The target was a type II toxin-antitoxin system PemK/MazF family toxin from Planctomycetota, with the sequence: MPSTTTCKTGDVVLVRFPFTDLTTHKRRPVLVVSPNEFSARHGDIVIVPLTSRAQGREFQLDKWREAGLINPTWLKALIATVAESLVEKRLGSLHPKDEGKVASVLGTLIEAKFIG

The starting binder was a nanobody of 115 residues: QVQLQESGGGLVQAGGSLRLSCAVSGITFSNANMYWYRQAPGKQRELVAIIHINGSTDYADSAKGRFTISRDNTKNTVYLQMDNLKPEDTAVYYCNAFYDYKDYWGQGTQVTVSS

Backbone model:
Amino acid sequence: MPSTTTCKTGDVVLVRFPFTDLTTHKRRPVLVVSPNEFSARHGDIVIVPLTSRAQGREFQLDKWREAGLINPTWLKALIATVAESLVEKRLGSLHPKDEGKVASVLGTLIEAKFIG
Amino acid sequence: QVQLQESGGGLVQAGGSLRLSCAVSGITFSNANMYWYRQAPGKQRELVAIIHINGSTDYADSAKGRFTISRDNTKNTVYLQMDNLKPEDTAVYYCNAFYDYKDYWGQGTQVTVSS
Repeated sequence: MPSTTTCKTGDVVLVRFPFTDLTTHKRRPVLVVSPNEFSARHGDIVIVPLTSRAQGREFQLDKWREAGLINPTWLKALIATVAESLVEKRLGSLHPKDEGKVASVLGTLIEAKFIG
Repeated sequence: QVQLQESGGGLVQAGGSLRLSCAVSGITFSNANMYWYRQAPGKQRELVAIIHINGSTDYADSAKGRFTISRDNTKNTVYLQMDNLKPEDTAVYYCNAFYDYKDYWGQGTQVTVSS
């Protein structure tokens, strides 16, 4: 039985996905992109979902095995805030070689004038 | 039927060492990510170490520098070498396999570190 998991920035975790059909017990891999301080203050994490469905090459993690994923994996160009209590398992951590791809994806999602 | 069998626990004095083993059957071991967790009395179960299918590892802060996870795919076994043990390492240690997006758990082995 997995315990309650405390998440850190860069963790790759498995979350319950409560808005994907309401009858589902599906668990999905996600990347935590929020600062540790955010989780401590809010009980929430900001995530980028991960998928084994091919996307563009610029979204593909080069080091997905080292991050604890089982299949070739891509970042989705999406961002969400979820309750930390929905995290069921820590799979691993994003490899530093892939950090640039994450930064690039986030940069396409948020208009620069809204970042301080 | 999937089975995980931990062994190697016991009583050890602070500063000592133990090596835990977990023998796995019923899955393709080389395709499983393997984990060690521990649970101290009155505390929640916590992650200790991860070893991925490609052999890469990740450790909880409390384990870094003292514990080493390893695997032998020819024996379907994962190990946890625990060095410089401290009383706060006292816990039941659980083996966990993540295989085909399912979790499989062992029964646990007790580690007790006395001062």

The site centred on a target strand carrying K89, R90 and L91, together with L14, R27 and the helix and loop running from R65 to I70. Numbering is sequential along each chain and follows no antibody scheme. Binder Y35, Y37, N96, F98 and D103 surrounded target K89, while binder N33, H52, N54 and S56 met the helix and loop. All structures were computed, and each statement about binding is a prediction from them, not a measurement. Each mutant was made from the baseline, the best design up to that point.

The first mutant, H to F at position 52 with K to N at position 102, left predicted binding essentially as it was. In CDR2, H52 had hydrogen-bonded to the backbone of target E66 and L91. F52, which cannot form such bonds, lay against target R90, L91 and G92 in a shifted pose, perhaps trading polar contact for comparable packing. Position 102 only grazed target R27 either way, and neither change was kept.

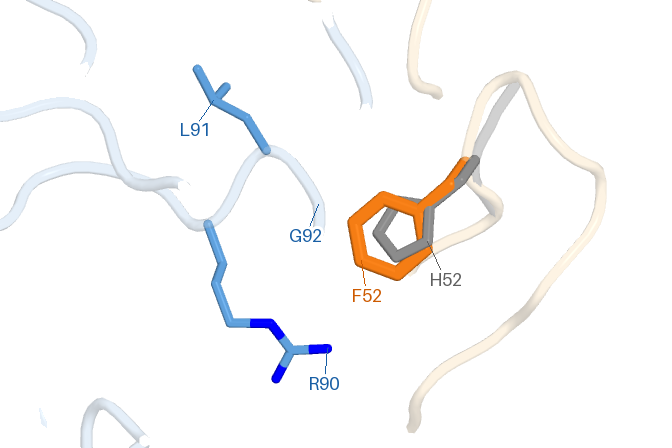
H to F at position 52, with the old binder laid onto the new pose, the old side chain gray, the new one orange and target R90, L91 and G92 blue. Only one of the repeated predictions is pictured each time, with dashes for its possible hydrogen bonds; the discussion ignores those that don't recur across predictions.

When N to P at position 33 and Y to E at position 101 were modelled, the complex was greatly destabilized. N33 had bonded to the backbone of target G68, while Y101 had rested on target I70 and bonded through its own backbone to R27. The mutant could not be placed reliably, but proline donates no hydrogen bond, and glutamate probably suited the nonpolar I70 poorly.

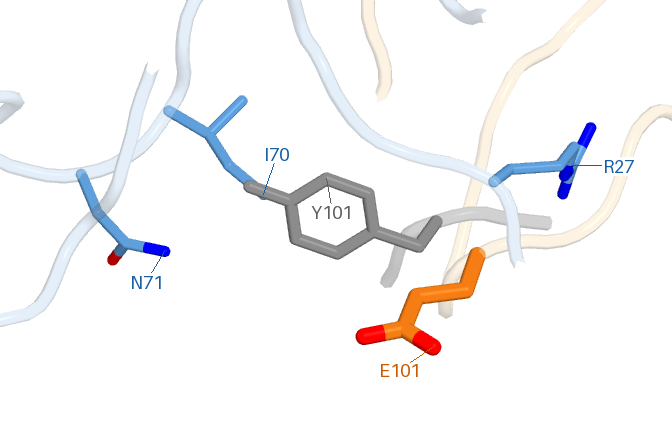
Y to E at position 101, with target R27, I70 and N71.

The model suggested that S to R at position 56 with F to S at position 98 greatly loosened binding. S56 had touched target E66, and F98 had nestled against target L14, K89 and L91. No dependable pose emerged, plausibly because a small polar serine could not cover that largely hydrophobic patch.

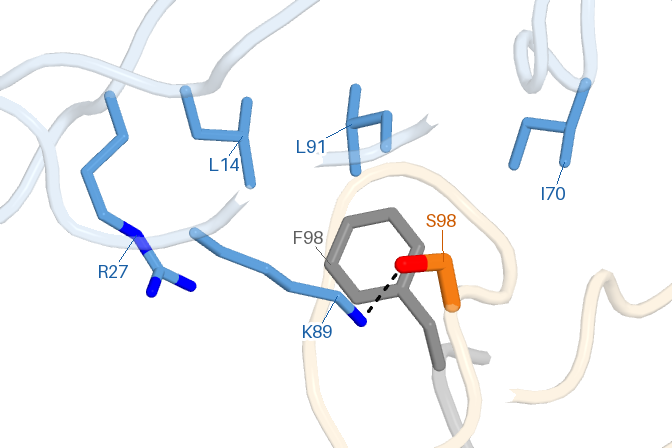
F to S at position 98, with target L14, K89 and L91.

Introduced together, Y to I at position 35, D to E at position 58 and F to S at position 98 severely compromised predicted affinity. Both aromatic rings had leaned on target K89, and D58 had formed a salt bridge with target R90. The new contacts were uncertain, though losing the rings may have mattered more than lengthening the acid.

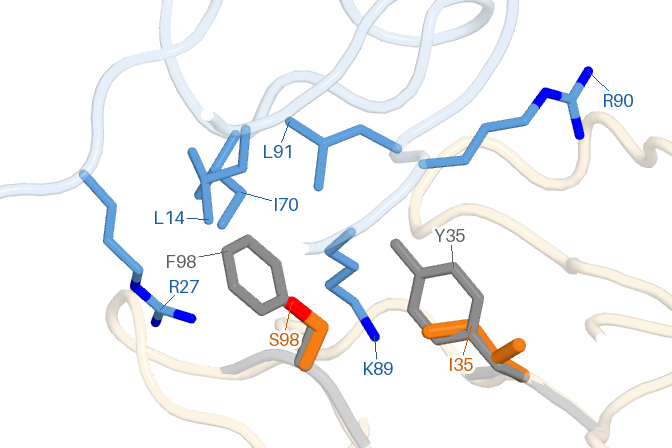
F to S at position 98 and Y to I at position 35, overlaid on the baseline pose near target L14, K89 and L91.

The mutant with Y to F at position 101 and D to Y at position 103 was predicted to bind far less strongly than the baseline. Its pose was unresolved. F101 retained a ring like the one that had met target I70, but neutral Y103 could not replace the salt bridges from D103 to target R27 and K89, a likely cost.

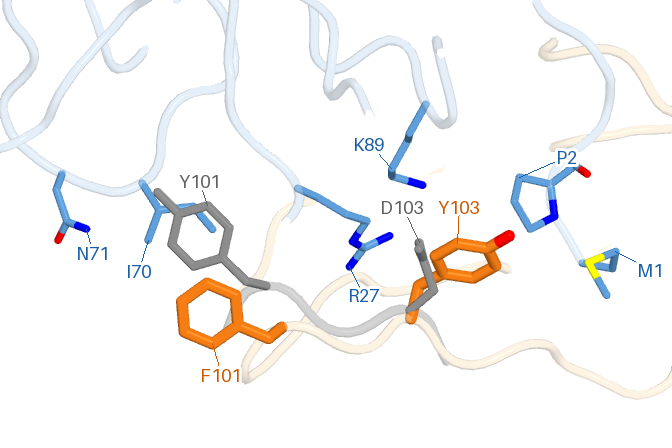
Y to F at position 101 and D to Y at position 103, overlaid near target R27, I70 and K89.

Changing N to S at position 33 and D to K at position 103 sharply reduced predicted binding and left no trustworthy pose. Lysine would bring positive charge to where D103 had paired with target R27 and K89, suggesting repulsion. The shorter S33 might also have fallen short of target G68.

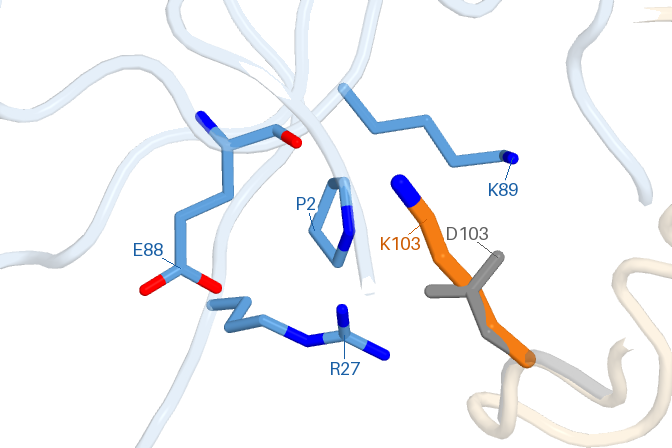
D to K at position 103, overlaid near target R27, E88 and K89.

With N to A at position 33, D to R at position 58 and N to D at position 96, the modelled complex was strongly destabilized. The original residues had bonded to target G68, R90 and K89, respectively. Their replacements could not be located with confidence, but an arginine facing R90 could have turned attraction into repulsion.

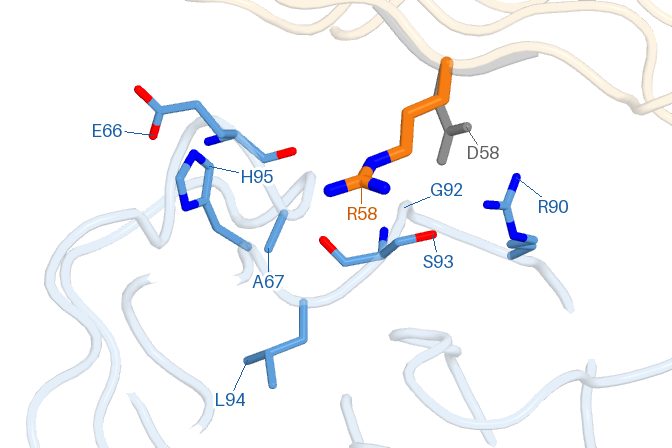
D to R at position 58, overlaid near target R90 and S93.

Modelling indicated that N to D at position 33, S to L at position 56 and F to R at position 98 made binding much looser. The earlier contacts of N33 with target G68 and S56 with target E66 could not be followed in the uncertain pose. R98 would put a charge beside target L14, L91 and the positive K89, presumably a poor substitute for the phenyl ring.

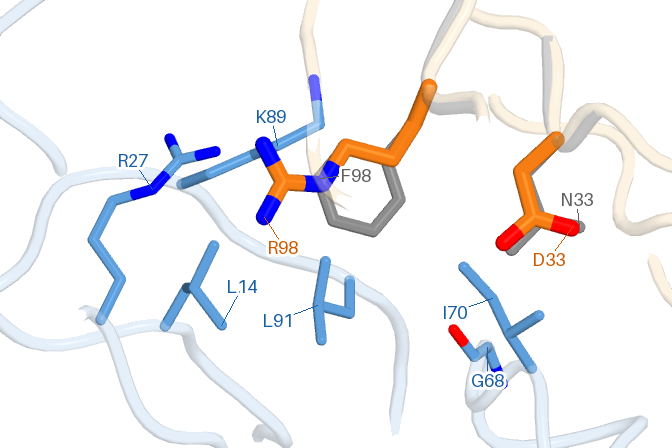
F to R at position 98 and N to D at position 33, overlaid near target L14, G68, K89 and L91.

Introducing Y to I at position 101 and D to N at position 103 gave a far lower computed affinity, without a credible pose. Asparagine has nearly the shape of aspartate but no charge, hinting that target R27 and K89 needed an acidic partner. The ring that had met target I70 was also removed, however.

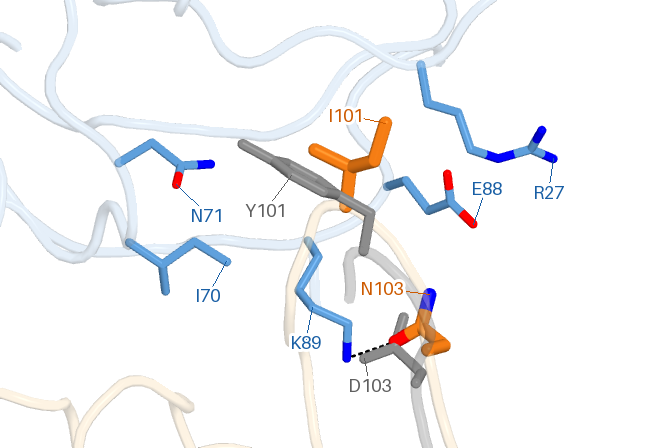
D to N at position 103 and Y to I at position 101, with target R27, I70 and K89.

The mutant carrying Y to D at position 35 and D to E at position 103 seemed, in the model, to bind much more weakly than the baseline. Both original residues had contacted target K89, and the new geometry was undetermined. Negative charge alone apparently did not suffice, so the ring at 35, the shorter reach of D103, or both may have mattered.

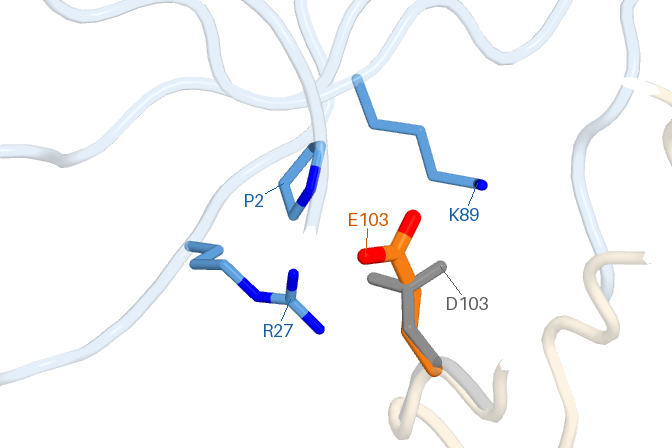
D to E at position 103, overlaid near target R27 and K89.

The effect of Y to R at position 101 and D to P at position 103 was a steep fall in predicted binding. No reliable structure resulted, but CDR3 lost the acid that had paired with target R27 and K89 and gained a positive charge near R27. Proline may also have distorted the loop.

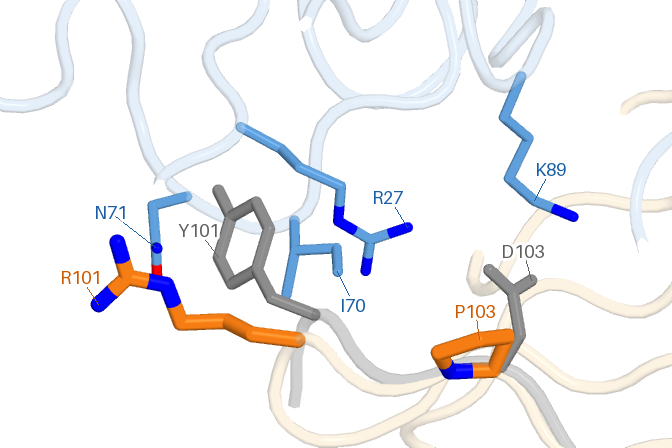
Y to R at position 101 and D to P at position 103, overlaid near target R27, I70 and K89.

When Y to T at position 35, N to D at position 96 and Y to N at position 101 were modelled, the complex was far less stable and its arrangement unclear. Small polar residues replaced the rings that had covered target K89 and I70. Any attraction between D96 and target K89 seemed unable to compensate.

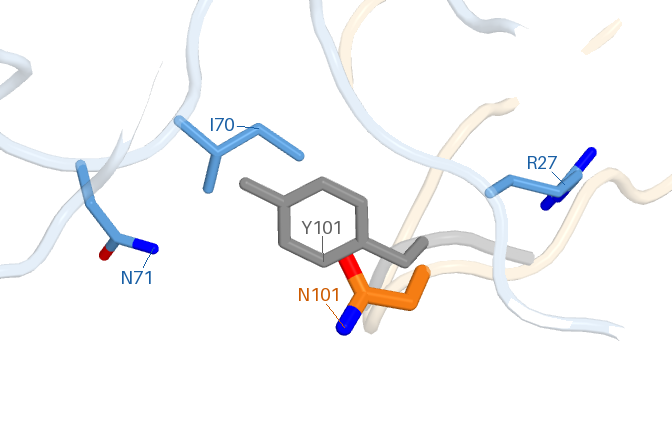
Y to N at position 101, overlaid near target R27, I70 and N71.

The modelled complex suggested that H to N at position 52 with Y to F at position 101 loosened binding. N52 still touched target G68 but lost the bonds to the E66 and L91 backbone, and binder N54 and S56 lost their contacts with E66. F101 kept its backbone bond to target R27 and met L14 instead of I70. The weaker hold of CDR2 may have outweighed gains elsewhere, including a bond from binder Y35 to the target R90 backbone.

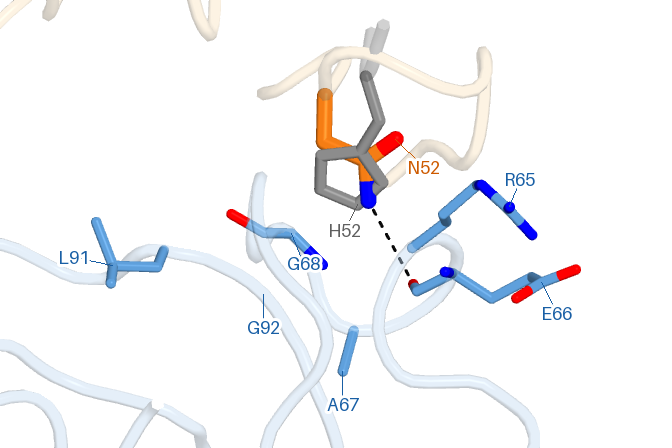
H to N at position 52, with target E66, G68 and L91.

Placed in the binder, Y to T at position 35 and N to L at position 96 badly compromised expected affinity. Target K89 was deprived of both the Y35 ring and the N96 hydrogen bond, which may explain why no convincing pose was found. The starting design remained the baseline.

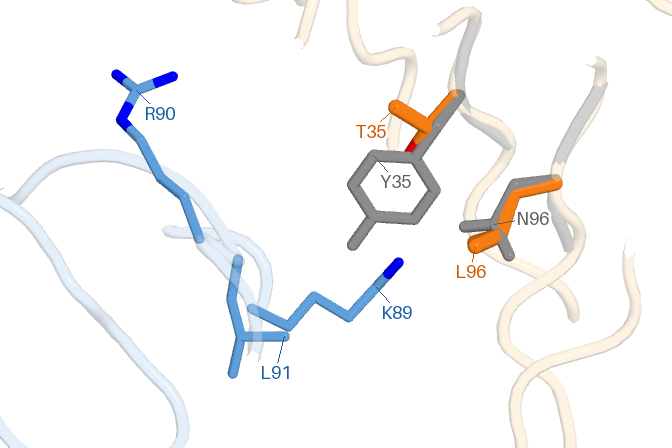
Y to T at position 35 and N to L at position 96, overlaid near target K89, R90 and L91.

The mutant with N to D at position 31, H to F at position 52 and N to L at position 96 was predicted to bind more strongly, and became the baseline. N31 had made no lasting contact, whereas D31 formed a salt bridge with target R65 and rested against I70. The pose shifted, F52 again lay along target R90, L91 and G92, and binder S30, N33 and Y35 gained hydrogen bonds to target R65, L91 and R90, respectively. Meanwhile, N33 released target G68, Y37 lost its bond to target K89, and L96 only skimmed that lysine.

Since F52 had earlier appeared in a mutant with no predicted gain, the new salt bridge was a plausible contributor, although no change was isolated. The tolerance of L96 here also suggested that the preceding mutant had suffered from losing Y35.

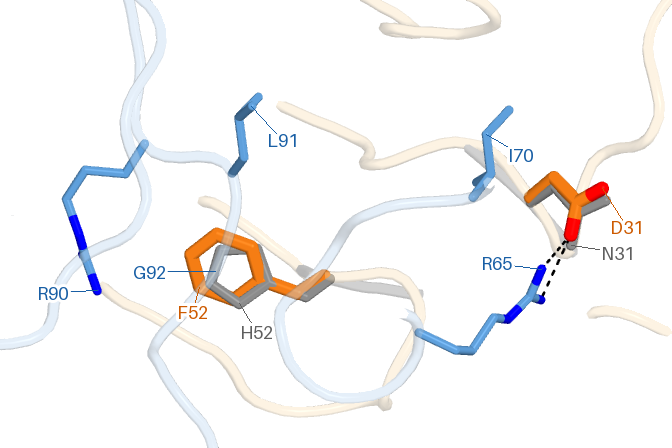
H to F at position 52 and N to D at position 31, with the old binder laid onto the new pose beside target R65, I70, R90, L91 and G92.

Changing M to V at position 34 and D to N at position 100 boosted predicted binding, and both changes were carried forward. Neither M34 nor V34 touched the target consistently, and position 100 only brushed target I70 before and after. The contacts did not explain the gain.

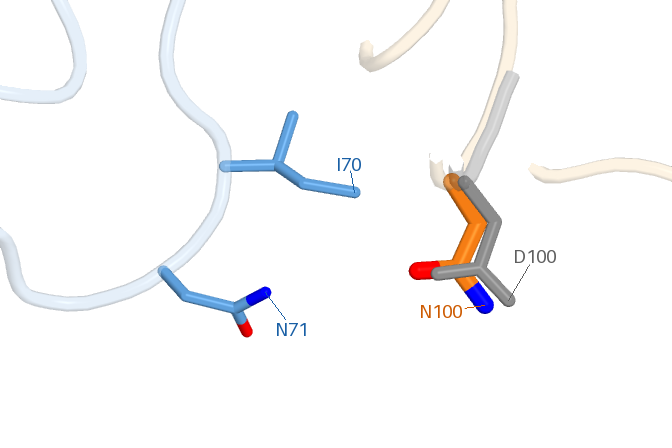
D to N at position 100, with target I70 and N71.

When Y to N at position 99 and Y to L at position 101 were modelled, the complex was stabilized, and both were retained. Position 99 stayed in marginal contact with target I70. L101 kept the backbone bond to target R27 but gave up the packing that Y101 had by then made with target L14 and P29. The ring thus appeared dispensable in this pose, though the contacts offered no clear reason for the improvement.

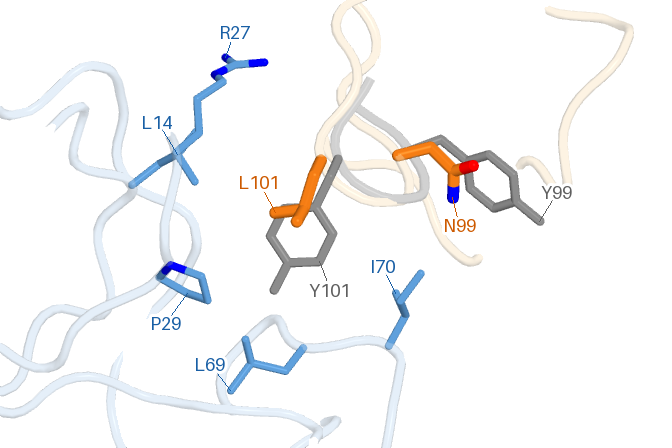
Y to L at position 101 and Y to N at position 99, with target L14, R27, P29 and I70.

The best design, predicted to bind far better than the start, carried D31, V34, F52, L96, N99, N100 and L101: QVQLQESGGGLVQAGGSLRLSCAVSGITFSDANVYWYRQAPGKQRELVAIIFINGSTDYADSAKGRFTISRDNTKNTVYLQMDNLKPEDTAVYYCLAFNNLKDYWGQGTQVTVSS

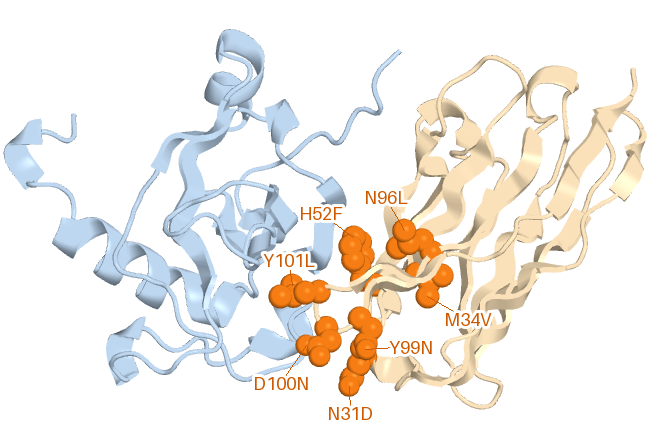
The whole final complex, with the target pale blue, the binder pale orange and the side chains that differ from the start as orange spheres.

Overall, the predictions favored a binder that met the target's basic residues with aspartates: D103 for R27 and K89, D58 for R90, and D31 for R65. They also favored aromatic rings along the central strand, with Y35 on target K89, F98 over L14, K89 and L91, and F52 along R90 to G92. Binder N33 and N54 added hydrogen bonds to the target backbone, while position 101 bonded through its own backbone and accepted leucine in the final setting.

The predictions argued against small replacements for Y35 or F98, positive charge at positions 58, 98 or 103, and substitution of N33 or D103, even by similar residues. Every such mutant fared far worse, but each carried several changes, so these preferences remain inferences from recurring patterns.